The target was the small CPxCG-related zinc finger protein from Rhodanobacteraceae: MATDYAPLPDGPVLCDSCSKAGKQVEMQPQDMLPPDALEWAKREDAELQSYRCPACETVNVFRVD

The starting antibody Fv, numbered sequentially along each chain, was: VH: QVQLVQSGAEVKKPGSSVKVSCKASGGPFELIIISWVRQAPGQGLEWMGWILIQVSITNYAQKFQGRVIITADESSNTAYMELNSLKSEDTAVYYCAKKSLKYFSPSTYSFKTDPIIWGQGTMVTVSS VL: DIVLTQTPLSLPVSLGDQASISCRSSQSLVDSNGFTYLHWYLQKPGQSPKLLIYKVSNRASGVPDRFSGSGSGTDFTLKISRVEAEDLGVYFCSQESGWGVLTFGAGTKLELK

Predicted complex (target, then binder):
């Protein structure tokens, strides 16, 4: 899977899945990283932040710079 | 329904080990978590641990830490649960259960999960 | 550790009865984003558990509308409006936490009087 997470945006994080369905939904940060992301963050000594869409439950993971 | 296919029933002696397999179906954009859950005759369900197949990350229930080893073969999408130092109390049906993280593309950081799907179960009998 | 307590452990019924099964959690199942991964399964003799209700109140595919789930926080209920013979078996509530850590209630046996 992807090994180079995108940087966390400065503004709101919008759900791509909902945008493709014609809806504008802001994703919400969540505490729990997916297990592959958690292990990547430990290995790389990096900080990640996951987001979850309240409408469709899509998860995004970003790198905190 | 998408099926998980487990290996056949086993009869084991106390002190020996058993290794049960669970073959999952999956796509190229899919990370697969296989949980192992057992059920002794007439009793409830007991979670043993899981593995994320594609990266071989494991998480074990504290009760089974040191006795259970969960492994995987990514090329066949197969997980294995090995339980050591068997006792009669380990007689149970052993289930695998699948949780998928389905990515939209191989280069995306976005995914959804599916509801958990269960295998058919593998009876393991431990008797002297 | 999360503990799920089901009541009753045995529920004798006549066909056509309404049935109600309770599941209580030792702590809130609402995650930091407001989601609750509380599920209900039916297990018939000799079979694996089958998903009935996911995330408190959503019926799984193919599950009749006589099954309904409700609740929030720590207190959850499965209802069957009119019990049919095919509904007999053991019902489990389950919670999912972390990425696939599972906890189960002890089960409620739905059986004929």
């Amino acid at each position: 899977m992807a090994t180079d997470y995108a940087p966390l945006p400065d503004g709101p994080v919008l759900c791509d899945s909902c945008s493709k369905a014609g809806k504008q939904v802001e994703m919400q940060p969540q505490d729990m990283l997916p297990p592959d992301a958690l292990e990547w963050a430990k290995r790389e000594d990096a900080e990640l932040q996951s987001y979850r869409c309240p409408a469709c439950e899509t998860v995004n993971v970003f790198r905190v710079d | 329904q998408v099926q998980l296919v487990q290996s056949g029933a086993e009869v084991k002696k106390p002190g020996s080990s058993v290794k049960v397999s669970c073959k999952a179906s999956g796509g190229p954009f899919e990370l697969i978590i296989i949980s192992w859950v057992r059920q002794a005759p007439g009793q409830g369900l007991e979670w043993m641990g899981w593995i994320l197949i594609q990266v071989s990350i494991t998480n074990y229930a504290q009760k089974f830490q040191g006795r259970v080893i969960i492994t995987a073969d990514e090329s066949s999408n197969t997980a294995y649960m090995e339980l050591n130092s068997l006792k009669s109390e380990d007689t149970a049906v052993y289930y695998c259960a699948k949780k998928s993280l389905k990515y939209f593309s191989p280069s995306t950081y976005s995914f959804k999960t599916d509801p958990i799907i269960w295998g058919q179960g593998t009876m393991v009998t431990v008797s002297s | 550790d999360i503990v799920l307590t089901q009541t009753p452990l045995s529920l004798p019924v006549s066909l056509g009865d309404q049935a109600s099964i309770s599941c209580r959690s030792s702590q809130s199942l609402v995650d930091s984003n407001g989601f609750t991964y509380l599920h209900w399964y039916l297990q018939k003799p000799g079979q694996s558990p089958k998903l009935l209700i996911y995330k408190v109140s959503n019926r799984a595919s193919g599950v009749p509308d006589r099954f309904s789930g409700s609740g929030s926080g720590t207190d959850f209920t499965l209802k069957i409006s009119r019990v049919e013979a095919e509904d007999l078996g053991v019902y489990f509530c389950s919670q999912e936490s972390g990425w696939g850590v599972l906890t189960f209630g002890a089960g409620t046996k739905l059986e004929l009087k």

All structures were predicted, and every binding outcome was inferred from them rather than measured.

## Round 1: VH T113E

VH T113, in CDR-H3, had no steady target contact. Through T113E, predicted affinity rose, and the variant became the parent. The glutamate formed a salt bridge with target R52, the likely source of the gain, while VL D31 lost its own bridge to that arginine. VL S32 gained a hydrogen bond to target D31.

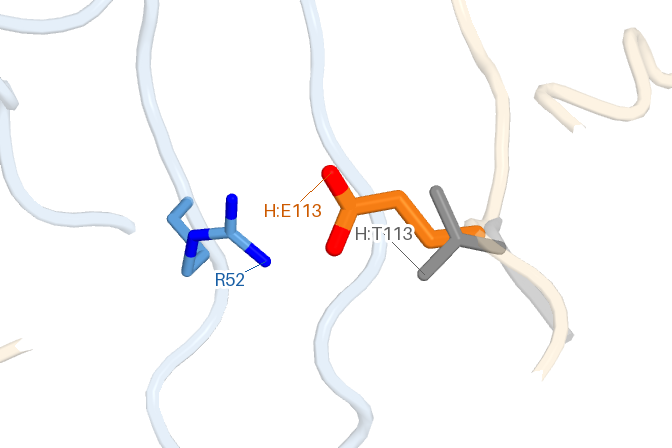
VH T113E beside target R52, with the old side chain gray, the new one orange and target residues blue. Throughout, dashed lines are the polar contacts of just the one model drawn; the text goes by what most predictions agree on, which may be fewer bonds.

## Round 2: VH E30M and Y109K

VH E30, in CDR-H1, had no stable contact. VH Y109, in CDR-H3, lay against target A2 and Y5 and made a backbone hydrogen bond with V61. Once both swaps were in, predicted affinity was far lower. No reliable pose emerged. Losing the ring may have mattered, but neither swap was isolated.

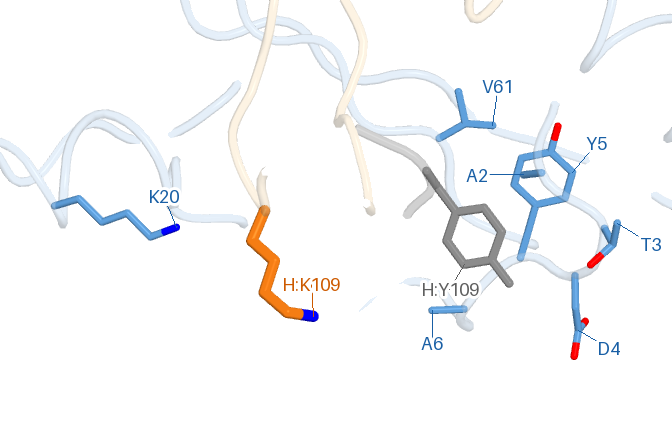
VH Y109K laid onto the parent's pose, near target A2, Y5 and V61.

## Round 3: VL F35N

VL F35, in CDR-L1, rested against target Q28, Q30 and R52. F35N rendered the binder far less potent in the prediction, with no dependable placement. A small amide probably could not replace the broad ring against these long side chains.

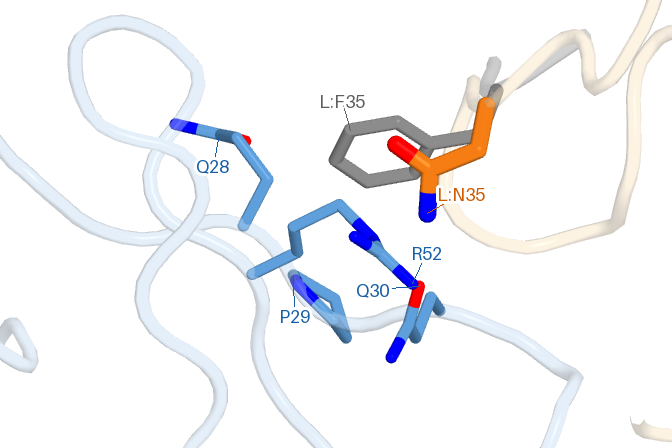
VL F35N laid onto the parent's pose, near target Q28, Q30 and R52.

## Round 4: VH L101V and K112R

In CDR-H3, VH L101 grazed target P34, and VH K112 brushed C56 and T58. The double variant's predicted engagement faded sharply. Its pose was uncertain, and such faint original contacts did not explain the loss.

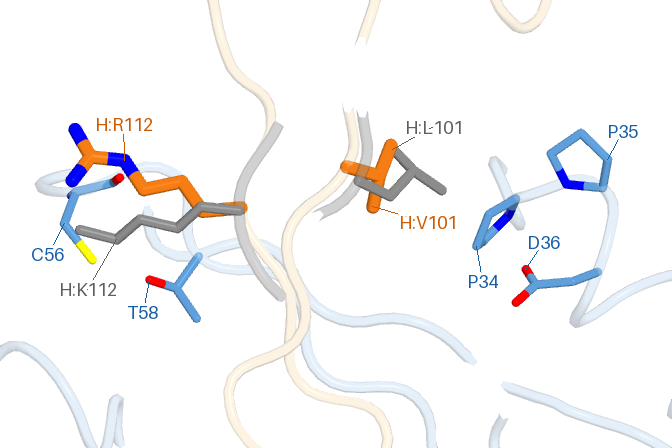
VH L101V and K112R near target P34, C56 and T58.

## Round 5: VH F29G

VH F29, in CDR-H1, made no lasting target contact. The computed outcome for F29G was a loss against the parent. Glycine made no contact either, although VH Y109 now reached target T3. The phenylalanine may have supported the loop's shape from within.

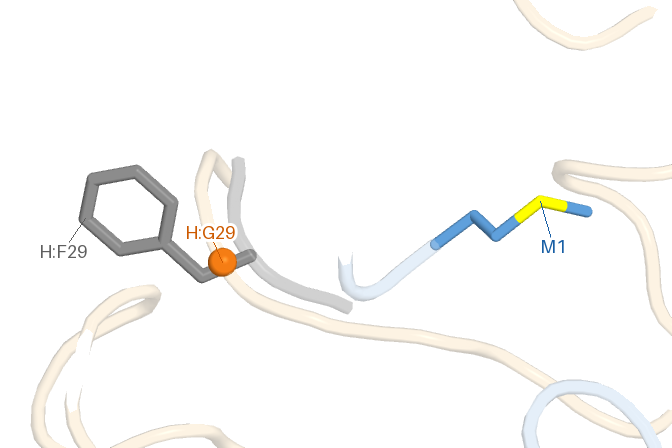
VH F29G near target M1.

## Round 6: VH L101N

This swap put an amide where VH L101 skimmed target P34. Introducing it brought a steep decline in predicted binding, and the complex could not be modelled with confidence. The position may need a larger or more hydrophobic side chain.

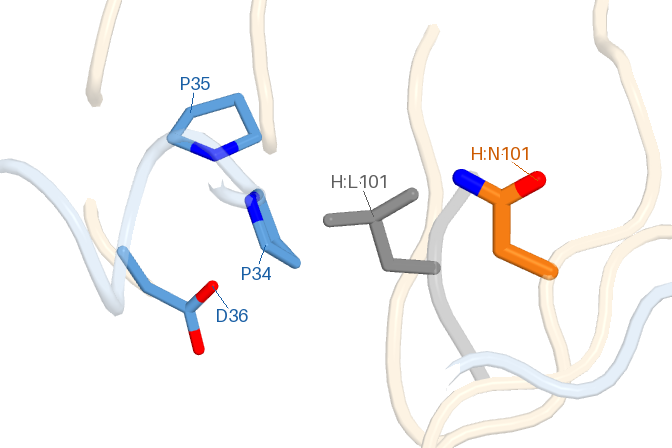
VH L101N near target P34, P35 and D36.

## Round 7: VH Y109R

Arginine replaced the VH tyrosine that touched target A2, Y5 and V61. With Y109R, predicted affinity fell a long way, leaving no trustworthy pose. As with lysine, a flexible cation seemed a poor substitute for tyrosine.

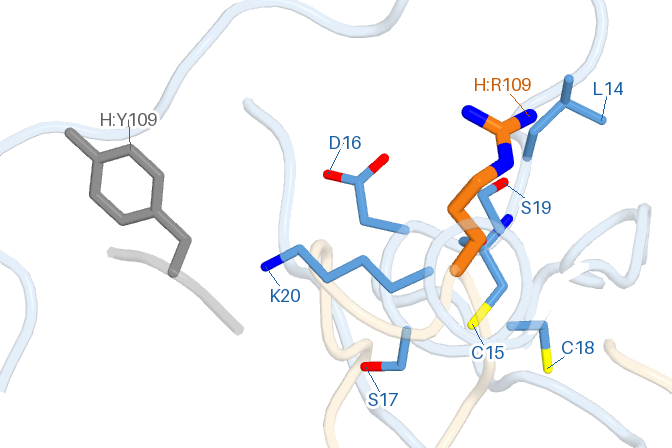
VH Y109R laid onto the parent's pose, near target L14 through K20.

## Round 8: VH Y109F

This swap removed only the hydroxyl from the VH ring beside target A2 and Y5. Once it was in, expected affinity was far lower and the pose unresolved. The hydroxyl appeared to matter too, though the parent's contacts did not show why.

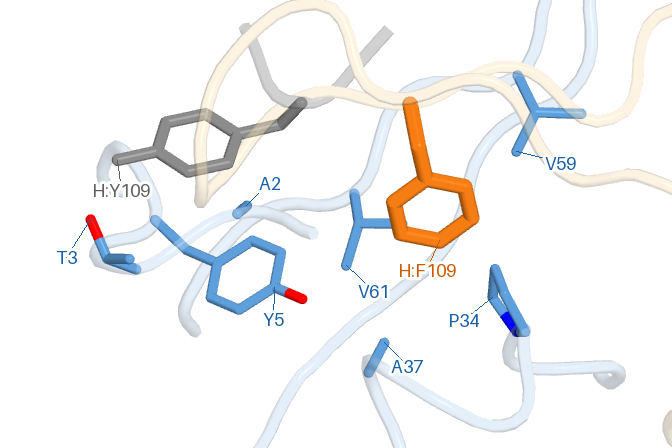
VH Y109F laid onto the parent's pose, near target A2, Y5 and V61.

## Round 9: VH K112T and VL F35N

VH K112 lightly touched target C56 and T58, while VL F35 met Q28, Q30 and R52. The pair left the binder far less potent in the model, without a credible pose. F35N alone had done likewise, so the effect of K112T remained unknown.

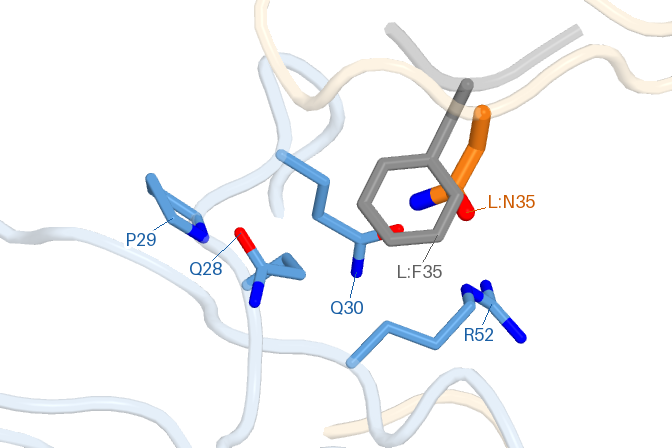
VL F35N laid onto the parent's pose, beside target Q28 through Q30 and R52.

## Round 10: VH W50M

VH W50, in CDR-H2, sat against target P35. The W50M variant's predicted engagement dropped steeply, and no convincing complex formed. Proline nestles well against aromatic faces, which methionine could not offer.

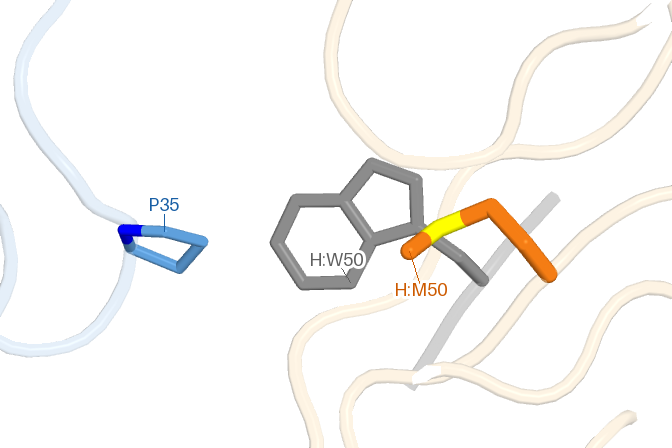
VH W50M beside target P35.

## Round 11: VH F111L

VH F111, in CDR-H3, touched target P34 and V59 and hydrogen-bonded to V59 through the backbone. The predicted outcome for F111L was a loss. Leucine kept the backbone bond and the P34 contact but no longer packed against V59, probably because it was too small to span both.

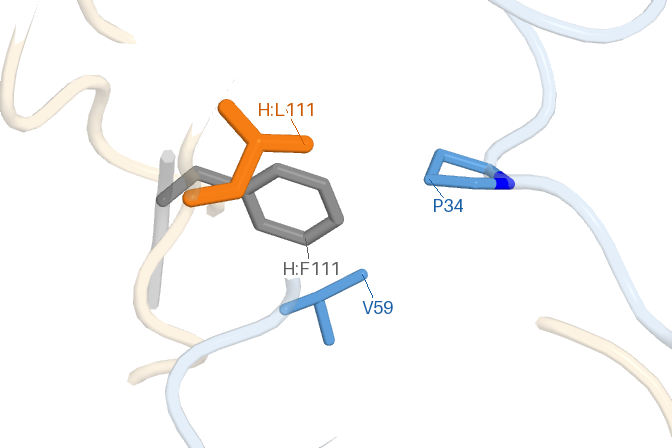
VH F111L near target P34 and V59.

## Round 12: VL K55D

VL K55, in CDR-L2, formed a salt bridge with target E57, though it also lay near the positive R52. Introducing K55D gave a large decline in predicted binding, with no settled pose. Reversing the charge probably turned attraction to E57 into repulsion.

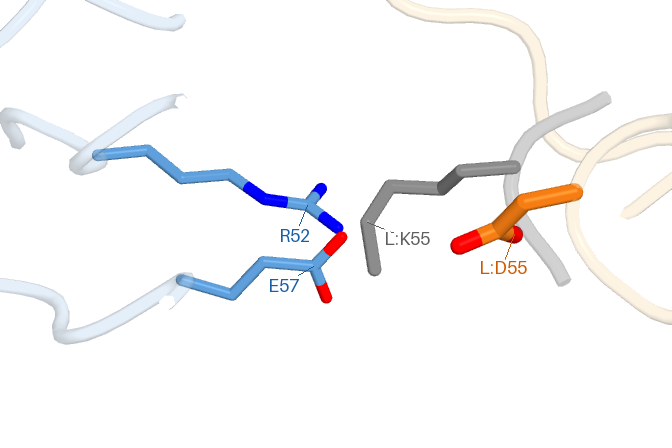
VL K55D near target R52 and E57.

## Round 13: VH L101Y and Y103R

In CDR-H3, VH L101 just reached target P34, while VH Y103 touched M1 and hydrogen-bonded to D36. Through these swaps, predicted affinity rose, making this the new parent.

VH Y101 lay along target P34, P35 and D36, hydrogen-bonding to both the backbone and side chain of D36. VH R103 met target Y5 and formed a salt bridge with D36. The pose shifted: VH S107 took over the backbone bond to target V61 from VH Y109, and VH W50 and S110 lost contacts. Fuller coverage around D36 plausibly helped, but neither swap could be credited alone.

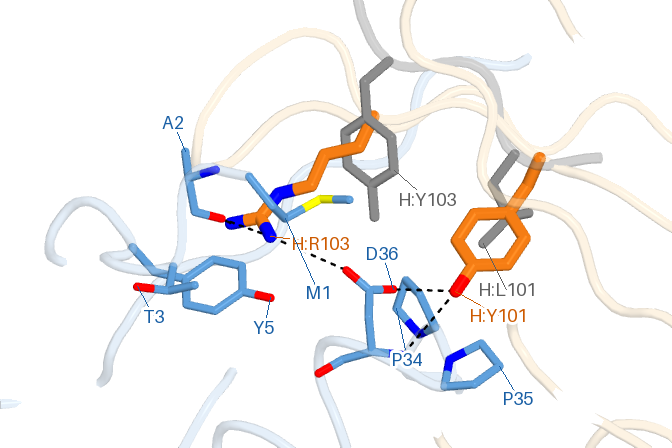
VH L101Y and Y103R near target M1, Y5, P34, P35 and D36.

## Round 14: VH S107N

VH S107, in CDR-H3, hydrogen-bonded to the backbones of target A6 and V61. Once S107N was in, predicted affinity was higher, and the swap was carried forward. Asparagine gave up serine's side-chain bonds but kept the backbone pairing with V61 and rested against A6. VH W50 regained target P35, while VH R103 and T108 bonded to target T3 and N60, respectively, suggesting a better-seated loop.

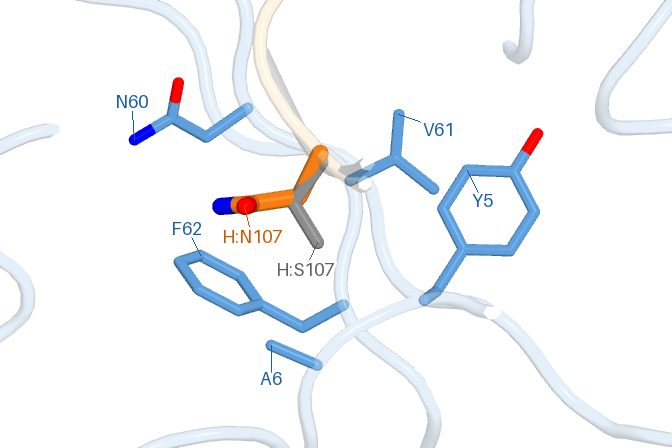
VH S107N near target A6, N60 and V61.

## Round 15: VH N107D

VH N107 leaned on target A6 and paired with the V61 backbone. N107D rendered the binder less potent in the prediction. The pairing survived, but the A6 contact vanished and VH R103 let go of target T3 and Y5. Negative charge may have been unwelcome where neutral serine and asparagine had fitted.

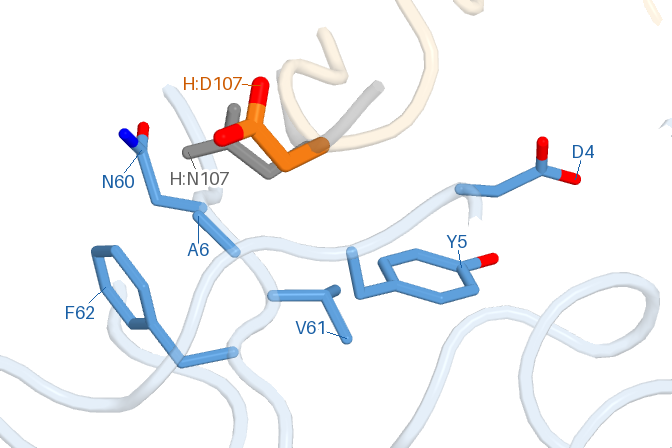
VH N107D near target Y5, A6 and V61.

## Round 16: VL S32Y

VL S32, in CDR-L1, hydrogen-bonded to target D31. The S32Y variant's predicted engagement stayed about level, and the parent was kept. Tyrosine lay against target Q30 and D31 without that bond, and VH R103 lost its bond to target T3. Added packing seemingly offset the losses.

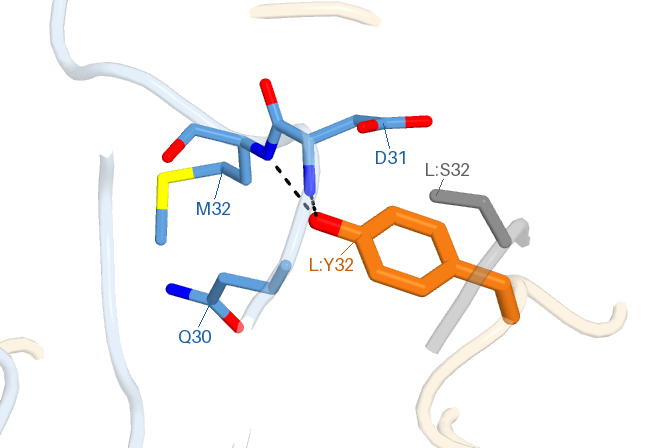
VL S32Y near target Q30, D31 and M32.

## Round 17: VH K99Q

VH K99, at the base of CDR-H3, had no persistent target contact. The computed outcome for K99Q was roughly a wash, so the parent stayed. Glutamine made no contact either, and gains and losses elsewhere, mostly in CDR-L1, apparently balanced.

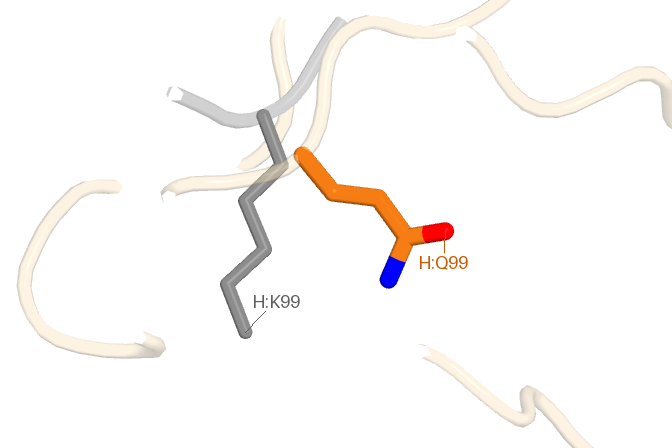
VH K99Q with the old binder laid onto the new pose, and no target residue close enough to draw.

## What the predictions favored

The best design came from round 14 and carried VH L101Y, Y103R, S107N and T113E. Its predicted binding was far better than the start's, with moderate confidence in the interface.

Its sequence was: VH: QVQLVQSGAEVKKPGSSVKVSCKASGGPFELIIISWVRQAPGQGLEWMGWILIQVSITNYAQKFQGRVIITADESSNTAYMELNSLKSEDTAVYYCAKKSYKRFSPNTYSFKEDPIIWGQGTMVTVSS VL: DIVLTQTPLSLPVSLGDQASISCRSSQSLVDSNGFTYLHWYLQKPGQSPKLLIYKVSNRASGVPDRFSGSGSGTDFTLKISRVEAEDLGVYFCSQESGWGVLTFGAGTKLELK

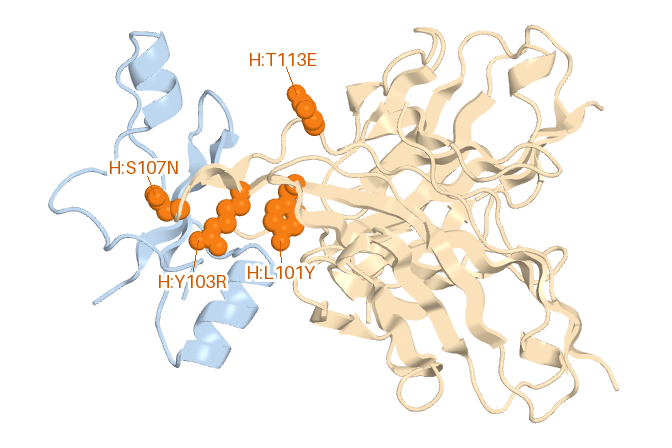
The final complex, with the target pale blue, the binder pale orange and changed side chains as orange spheres.

The predictions favored aromatic side chains around target P34 and P35, supplied by VH W50, Y101, Y109 and F111 and VL W99. Target D36 suited hydrogen-bond donors and positive charge, from VH Y101, Y109 and R103. The target strand at V59 to V61 took backbone bonds from CDR-H3, with neutral asparagine preferred at VH 107. Near target R52, the models favored a ring at VL 35 and glutamate at VH 113, although the glutamate's salt bridge was absent from the final interface.

The predictions argued against shrinking VH F29, W50 or F111 or VL F35, and against replacing VH Y109, even with phenylalanine. They also disfavored asparagine at VH 101 and aspartate at VH 107 or VL 55.